Designing a minibinder against an IS110 family transposase

The target is an IS110 family transposase from Erysipelotrichales, possibly just one domain of it.

Target sequence: MMEGPIISIDVSNGNSHYILFEKNNKKVGGVHKINHDVEGFAHLKTDIKMLSDKVGEEVCVVYEATGVYTRPLQRFLEKNDIKKYIISPLESARKRKEGIHSKKTDKLDPIAISKVYYDRQ

Starting minibinder: DKELKKSFEKLFKKLEKLEKKGPSSDDVYEAAFKANSIFFKVFGKKDPEKFSKYPDFLLDIISSYKKKGGKDPKKAIRDLRRLLRRVRKEQ

Modelled complex:
Amino acid sequence: MMEGPIISIDVSNGNSHYILFEKNNKKVGGVHKINHDVEGFAHLKTDIKMLSDKVGEEVCVVYEATGVYTRPLQRFLEKNDIKKYIISPLESARKRKEGIHSKKTDKLDPIAISKVYYDRQ
Amino acid sequence: DKELKKSFEKLFKKLEKLEKKGPSSDDVYEAAFKANSIFFKVFGKKDPEKFSKYPDFLLDIISSYKKKGGKDPKKAIRDLRRLLRRVRKEQ
Repeated sequence: MMEGPIISIDVSNGNSHYILFEKNNKKVGGVHKINHDVEGFAHLKTDIKMLSDKVGEEVCVVYEATGVYTRPLQRFLEKNDIKKYIISPLESARKRKEGIHSKKTDKLDPIAISKVYYDRQ
Repeated sequence: DKELKKSFEKLFKKLEKLEKKGPSSDDVYEAAFKANSIFFKVFGKKDPEKFSKYPDFLLDIISSYKKKGGKDPKKAIRDLRRLLRRVRKEQ
């Protein structure tokens, strides 16, 4: 069921941008940028805990299956037992073709990632 | 540094106003999210040891607030103000 709070993460080489959502179409704050290091992941972990406390539900971290760039994030999430949902390449490709932004990049931004997740139901 | 100082002053002023008017539960969490972002910007790359302390202090404030069933948002805002003051002094 794709209804609870998430953090949508746009994973790049060595860094990530993310947005927090309480639920579909209800984001919290703005875009966060972190490096894939101890300090960046601590920042993310704190945001996860505060969002979970605010909503009263377990937060799910959502990101695209984009290859080796995701390994540091994946390791962090697994080490800390953080719930995750990895968007399949097919879902990503379909959403890019629907993309209203029409930008040159192949990557979905965090808002588009959240829509892939929430639109599944 | 100039934008960071502005971020501190903006959050300080917001916390003062919230304490006076009576903050909501949403106000507590929004302030906490902003504080975490400021701590990361201040210390995350330049002084990781200090950054690791302030998220823990912030989570303690939120945990205490949550344990009271969210019944004392004014105290939570006051505690956040006190924490932010300490961060500013150590900068």

All structures and outcomes here are computed predictions, and none has been tested experimentally.

The first mutant is K6R/Y29F/G70F. Binder Y29 rests against target D53 and K54, while K6 and G70 make no lasting contact. Is it beneficial, detrimental or neutral?

Prediction: Beneficial, and all three mutations are carried forward. F29 stays against target K54, F70 grazes D53, and R6 makes no lasting contact. Binder K45 gains a salt bridge to target D37, while binder K66 loses its hydrogen bond to the D53 backbone. The new charge pair may help, but no single mutation can be credited.

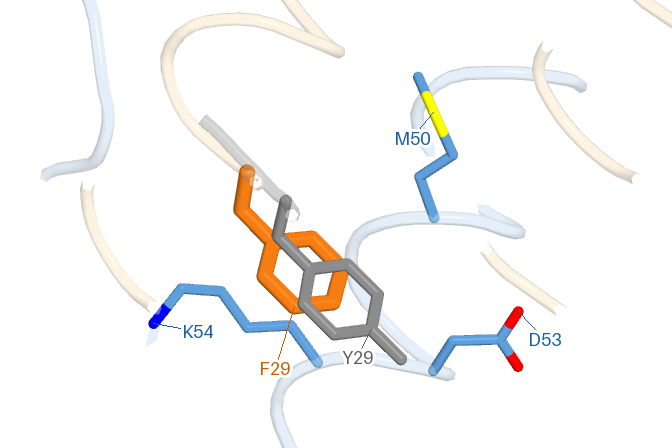
Y29F near target M50, D53 and K54, with the old side chain gray, the new one orange and target residues blue. Dashes in these pictures mark polar contacts in a single prediction; the text goes by what most predictions agree on, which may be fewer bonds.

In the best design so far, binder F33 on helix 2 lies against target L20, V28, D47, M50 and L51. F40 meets target E39 and H43, and F70 grazes D53. Will F33R/F40S/F70H bind worse?

Prediction: Yes, far worse. R33 forms a salt bridge with target D47 but loses V28 and L51. S40 hydrogen-bonds to H43 but leaves E39, and binder K45 loses its salt bridge. The new polar bonds probably cannot replace the surface that the rings buried.

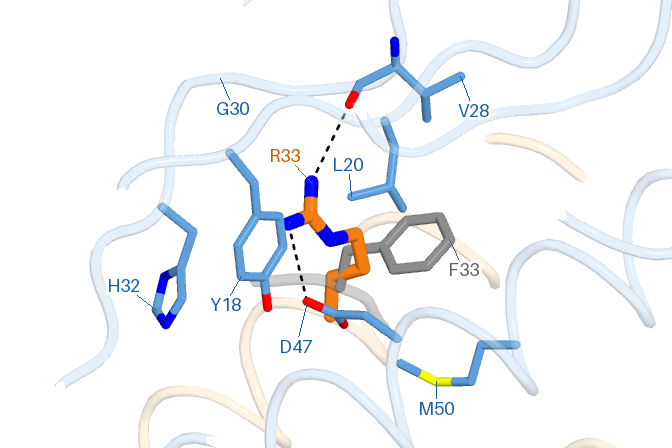
F33R near target L20, V28, D47 and M50.

Binder D26 forms a salt bridge with target K54, F29 leans on that same lysine, and F40 covers E39 and H43. Would you regret ordering D26E/F29E/F40N?

Prediction: Probably, as binding gets far worse. No reliable binding arrangement emerges. Replacing two aromatic rings with polar groups likely removes too much nonpolar contact.

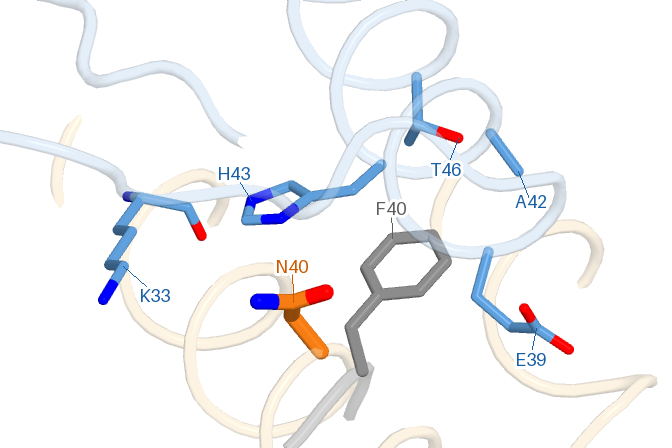
F40N overlaid on the earlier pose, near target E39, A42 and H43.

D26R/F33N/L59P alters the binder's partner for target K54, its ring on the L20 patch, and a helix 3 leucine touching target T46, K49 and M50. Would it beat the best design so far?

Prediction: Probably not; it falls far short, with no dependable placement. Arginine may repel target K54, asparagine suits a hydrophobic patch poorly, and proline tends to break helices.

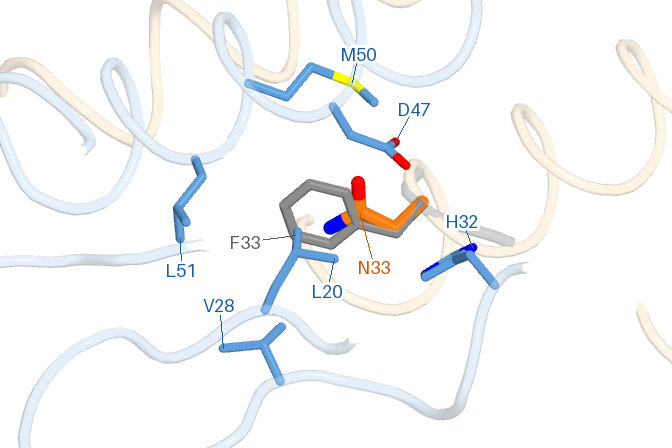
F33N overlaid on the earlier pose, near target L20, V28, M50 and L51.

K45M/F70H changes two binder loop residues. K45 touches target E39 and pairs with D37, while F70 only brushes D53. Which label fits: beneficial, detrimental or neutral?

Prediction: Detrimental. H70 gains a hydrogen bond to the target D53 backbone and contact with K54, but M45 has no lasting contact. Losing the salt bridge to target D37 plausibly outweighs those gains.

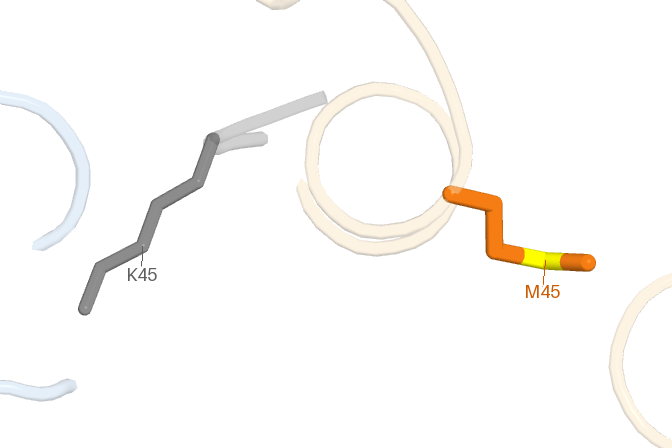
K45M with the old binder overlaid on the new pose, and no target residue close enough to draw.

Binder K45 pairs with target D37, L58 on helix 3 rests on M50, and K66 forms a salt bridge with D53. Does K45A/L58Y/K66F weaken binding?

Prediction: Yes, greatly, and the docking becomes uncertain. Neither replacement for lysine can pair with an acid, and tyrosine may be too bulky beside target M50.

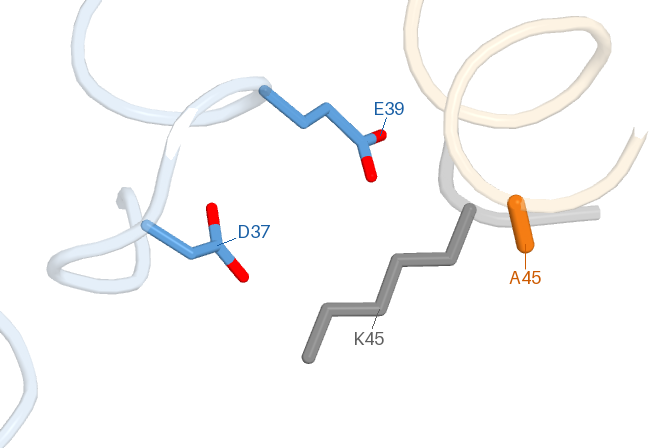
K45A near target D37 and E39.

F29M/F51D/K66Q replaces the binder residues facing target K54, the E39 and A42 pair, and D53, respectively. Is this an order you would regret?

Prediction: Probably; binding is much poorer, and no convincing complex forms. One possible cause is that D51 puts a negative charge beside target E39, though the other mutations may contribute.

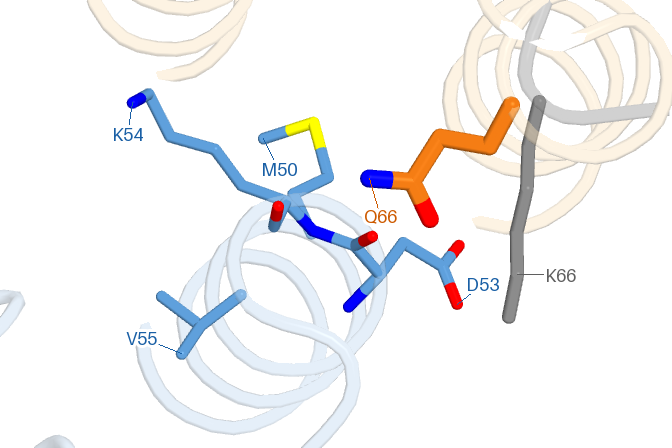
K66Q overlaid on the earlier pose, near target M50, D53 and K54.

F33I/F70L swaps two binder rings for aliphatic side chains, one on the target patch around L20 and M50, the other grazing D53. If built, would it outdo the best design so far?

Prediction: Probably not; it falls short. I33 keeps target L20 and M50 but loses V28, D47 and L51, and L70 makes no lasting contact. Binder F29 picks up V28 and M50, and binder D26 pairs with target K26, evidently without compensating. Position 33 seems to need a ring's reach as well as hydrophobicity.

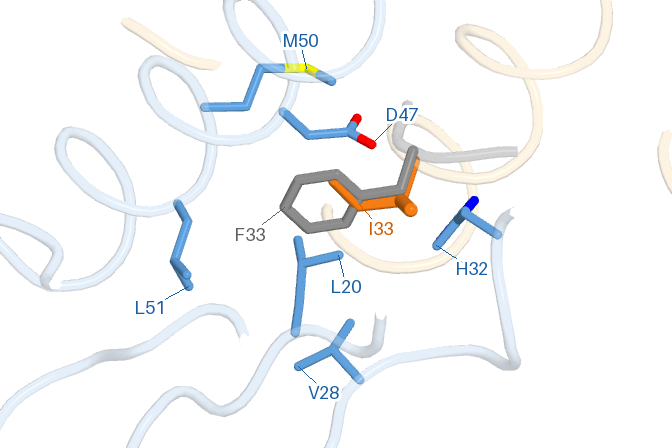
F33I near target L20, V28, M50 and L51.

D26Y/F33V/S37Y falls entirely on binder helix 2. D26 pairs with target K54, F33 covers the hydrophobic patch, and S37 lightly touches H32 and H43. Beneficial, detrimental or neutral?

Prediction: Strongly detrimental, with no trustworthy bound structure. Valine likely underfills the patch, Y26 cannot form the salt bridge, and Y37 may crowd the target histidines.

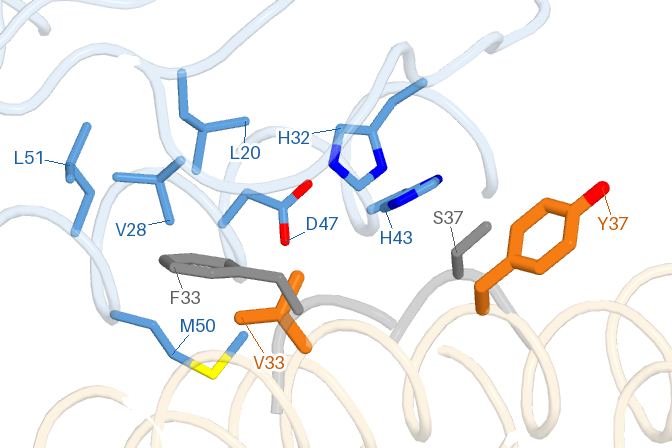
F33V and S37Y overlaid on the earlier pose, near target L20, H32, H43 and M50.

Binder S37 sits just within reach of target H32 and H43, and L58 lies against M50. Is S37N/L58E going to bind worse?

Prediction: Yes, much worse, and the binder finds no settled position. Burying a glutamate against target M50 is the likelier problem, although neither mutation is tested alone.

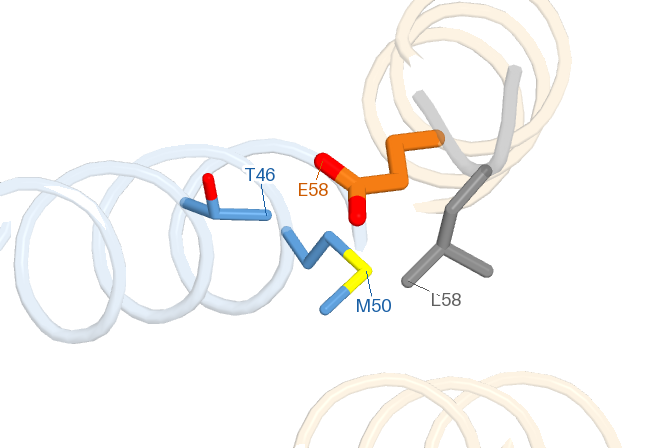
L58E overlaid on the earlier pose, near target T46 and M50.

Binder F29 contacts target K54, F40 contacts E39 and H43, and F70 skims D53. Would ordering F29L/F40L/F70G be cause for regret?

Prediction: Probably, since binding drops sharply and the complex is poorly defined. G70 merely restores the starting residue, so suspicion falls on the leucines, which offer less flat surface than the rings did.

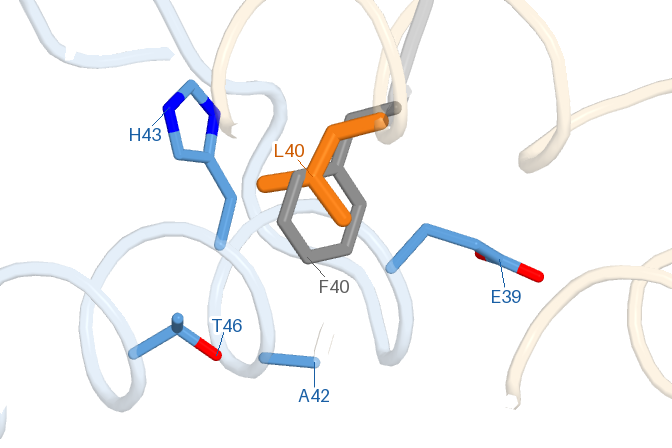
F40L overlaid on the earlier pose, near target E39, A42 and H43.

A32V/F40W enlarges two helix 2 residues of the binder. A32 touches target M50, and F40 touches E39 and H43. Would this mutant overtake the best design so far?

Prediction: Probably not; it lands far behind. V32 still meets target M50 and W40 adds A42, but binder K45 loses target D37 and binder F51 loses E39. The extra bulk may push neighbouring contacts apart.

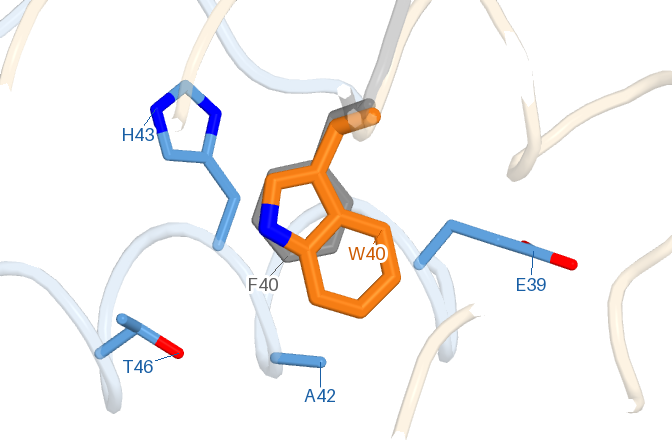
F40W near target E39, A42, H43 and T46.

In S25V/F40Y, binder S25 has no lasting target contact beforehand, and F40 lies against target E39 and H43. Would you call it beneficial, detrimental or neutral?

Prediction: Beneficial, and both mutations are kept. Y40 contacts target I34, E39, G40 and H43 and hydrogen-bonds to the N35 backbone. Binder N36 also gains a hydrogen bond to target H43. V25 makes no lasting contact, so tyrosine is the likelier cause, preserving the ring while adding a hydroxyl to anchor it.

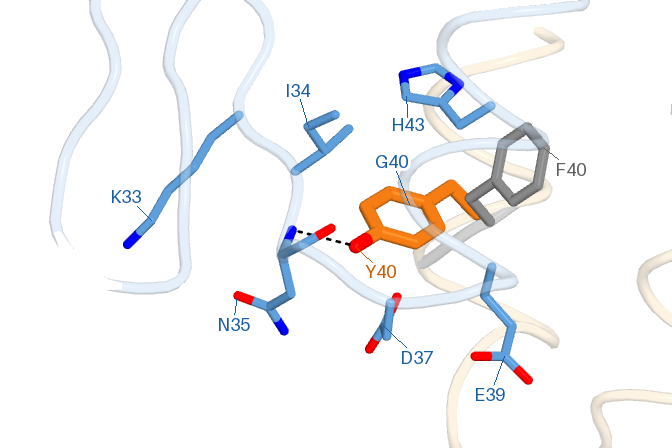
F40Y near target I34, N35, E39, G40 and H43.

The best design so far now carries V25 and Y40. Its K21, on helix 1, has no lasting target contact, and S37 grazes target H32 and H43. Will K21E/S37D bind less well?

Prediction: No, about equally, and it is not adopted. E21 stays out of contact, and binder D37 brushes the same histidines. Both changes seem too peripheral to matter.

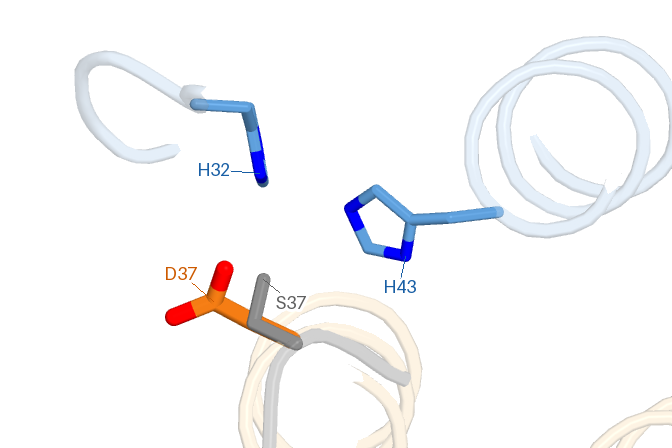
S37D near target H32 and H43.

S37D/G44A combines that change beside the target histidines with one at a binder loop glycine that skims target E39. Is it a mutant you would regret ordering?

Prediction: Not really; binding is essentially unchanged, and the best design so far stands. Binder D37 again touches only lightly, and A44 has no lasting contact. The glycine's slight contact appears dispensable.

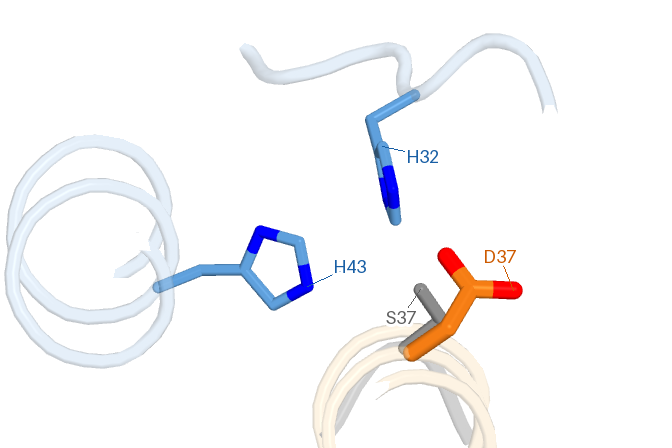
S37D beside target H32 and H43.

Binder G44 skims target E39, F51 rests on E39 and A42, and K66 pairs with D53 while lying near the like-charged K49. Would G44N/F51H/K66N beat the best design so far?

Prediction: Probably not; they come out even, so it is not kept. N44 and H51 make no lasting contact and N66 only grazes target D53, while binder F43 moves against E39. That contact, or relief of repulsion from target K49, may offset the losses. Neither F51 nor K66 looks essential.

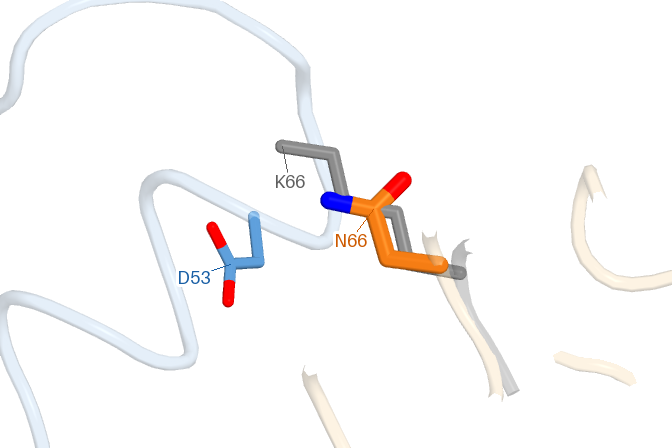
K66N near target D53.

Binder Y40 spans target I34, E39, G40 and H43 and bonds to the N35 backbone. P48 brushes E39, and K66 pairs with D53. Is Y40W/P48M/K66D beneficial, detrimental or neutral?

Prediction: Severely detrimental, with no reliable docking. Tryptophan lacks the anchoring hydroxyl and may be too large, while D66 would face target D53 with the same charge. The share of P48M is unclear.

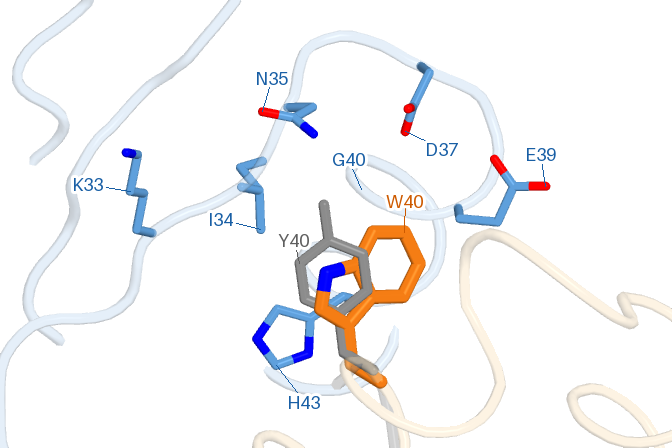
Y40W overlaid on the earlier pose, near target I34, N35, E39 and H43.

The best design overall is K6R/S25V/Y29F/F40Y/G70F. It is predicted to bind far better than the start, with a confidently modelled interface.

Final sequence: DKELKRSFEKLFKKLEKLEKKGPSVDDVFEAAFKANSIFYKVFGKKDPEKFSKYPDFLLDIISSYKKKGFKDPKKAIRDLRRLLRRVRKEQ

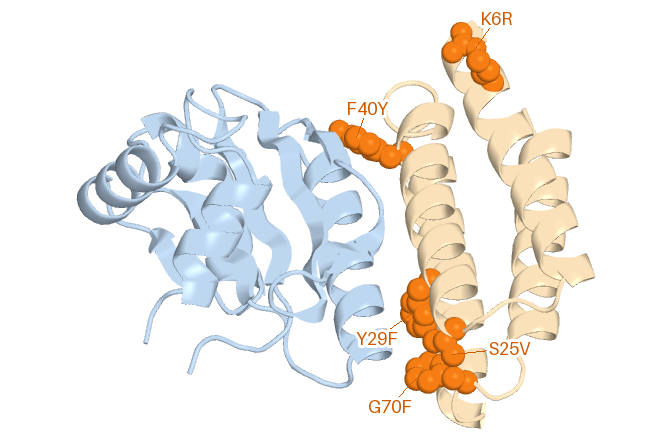
The final complex, with the target pale blue, the binder pale orange and side chains that differ from the start as orange spheres.

The predictions favor a binder whose helix 2 presents two aromatic rings: phenylalanine at 33 for target L20, V28, M50 and L51, and tyrosine at 40 to lie against H43 and reach the N35 backbone. Between them, binder N36, never varied, hydrogen-bonds to target H43 and D47. Nonpolar binder residues A32, L58, L59 and I62 surround target M50. Toward the edges, the favored design has F29 and D26 against target K54, and K45 paired with target D37. Binder positions 21, 37, 44, 51 and 66 tolerate at least some polar replacements.

Since mutations came in groups, the warnings are inferences. The predictions disfavor smaller or polar side chains at binder 33, tryptophan or loss of the ring at 40, charge or bulk at 58, proline within helix 3, loss of the lysine at 45, and acids facing target E39 or D53.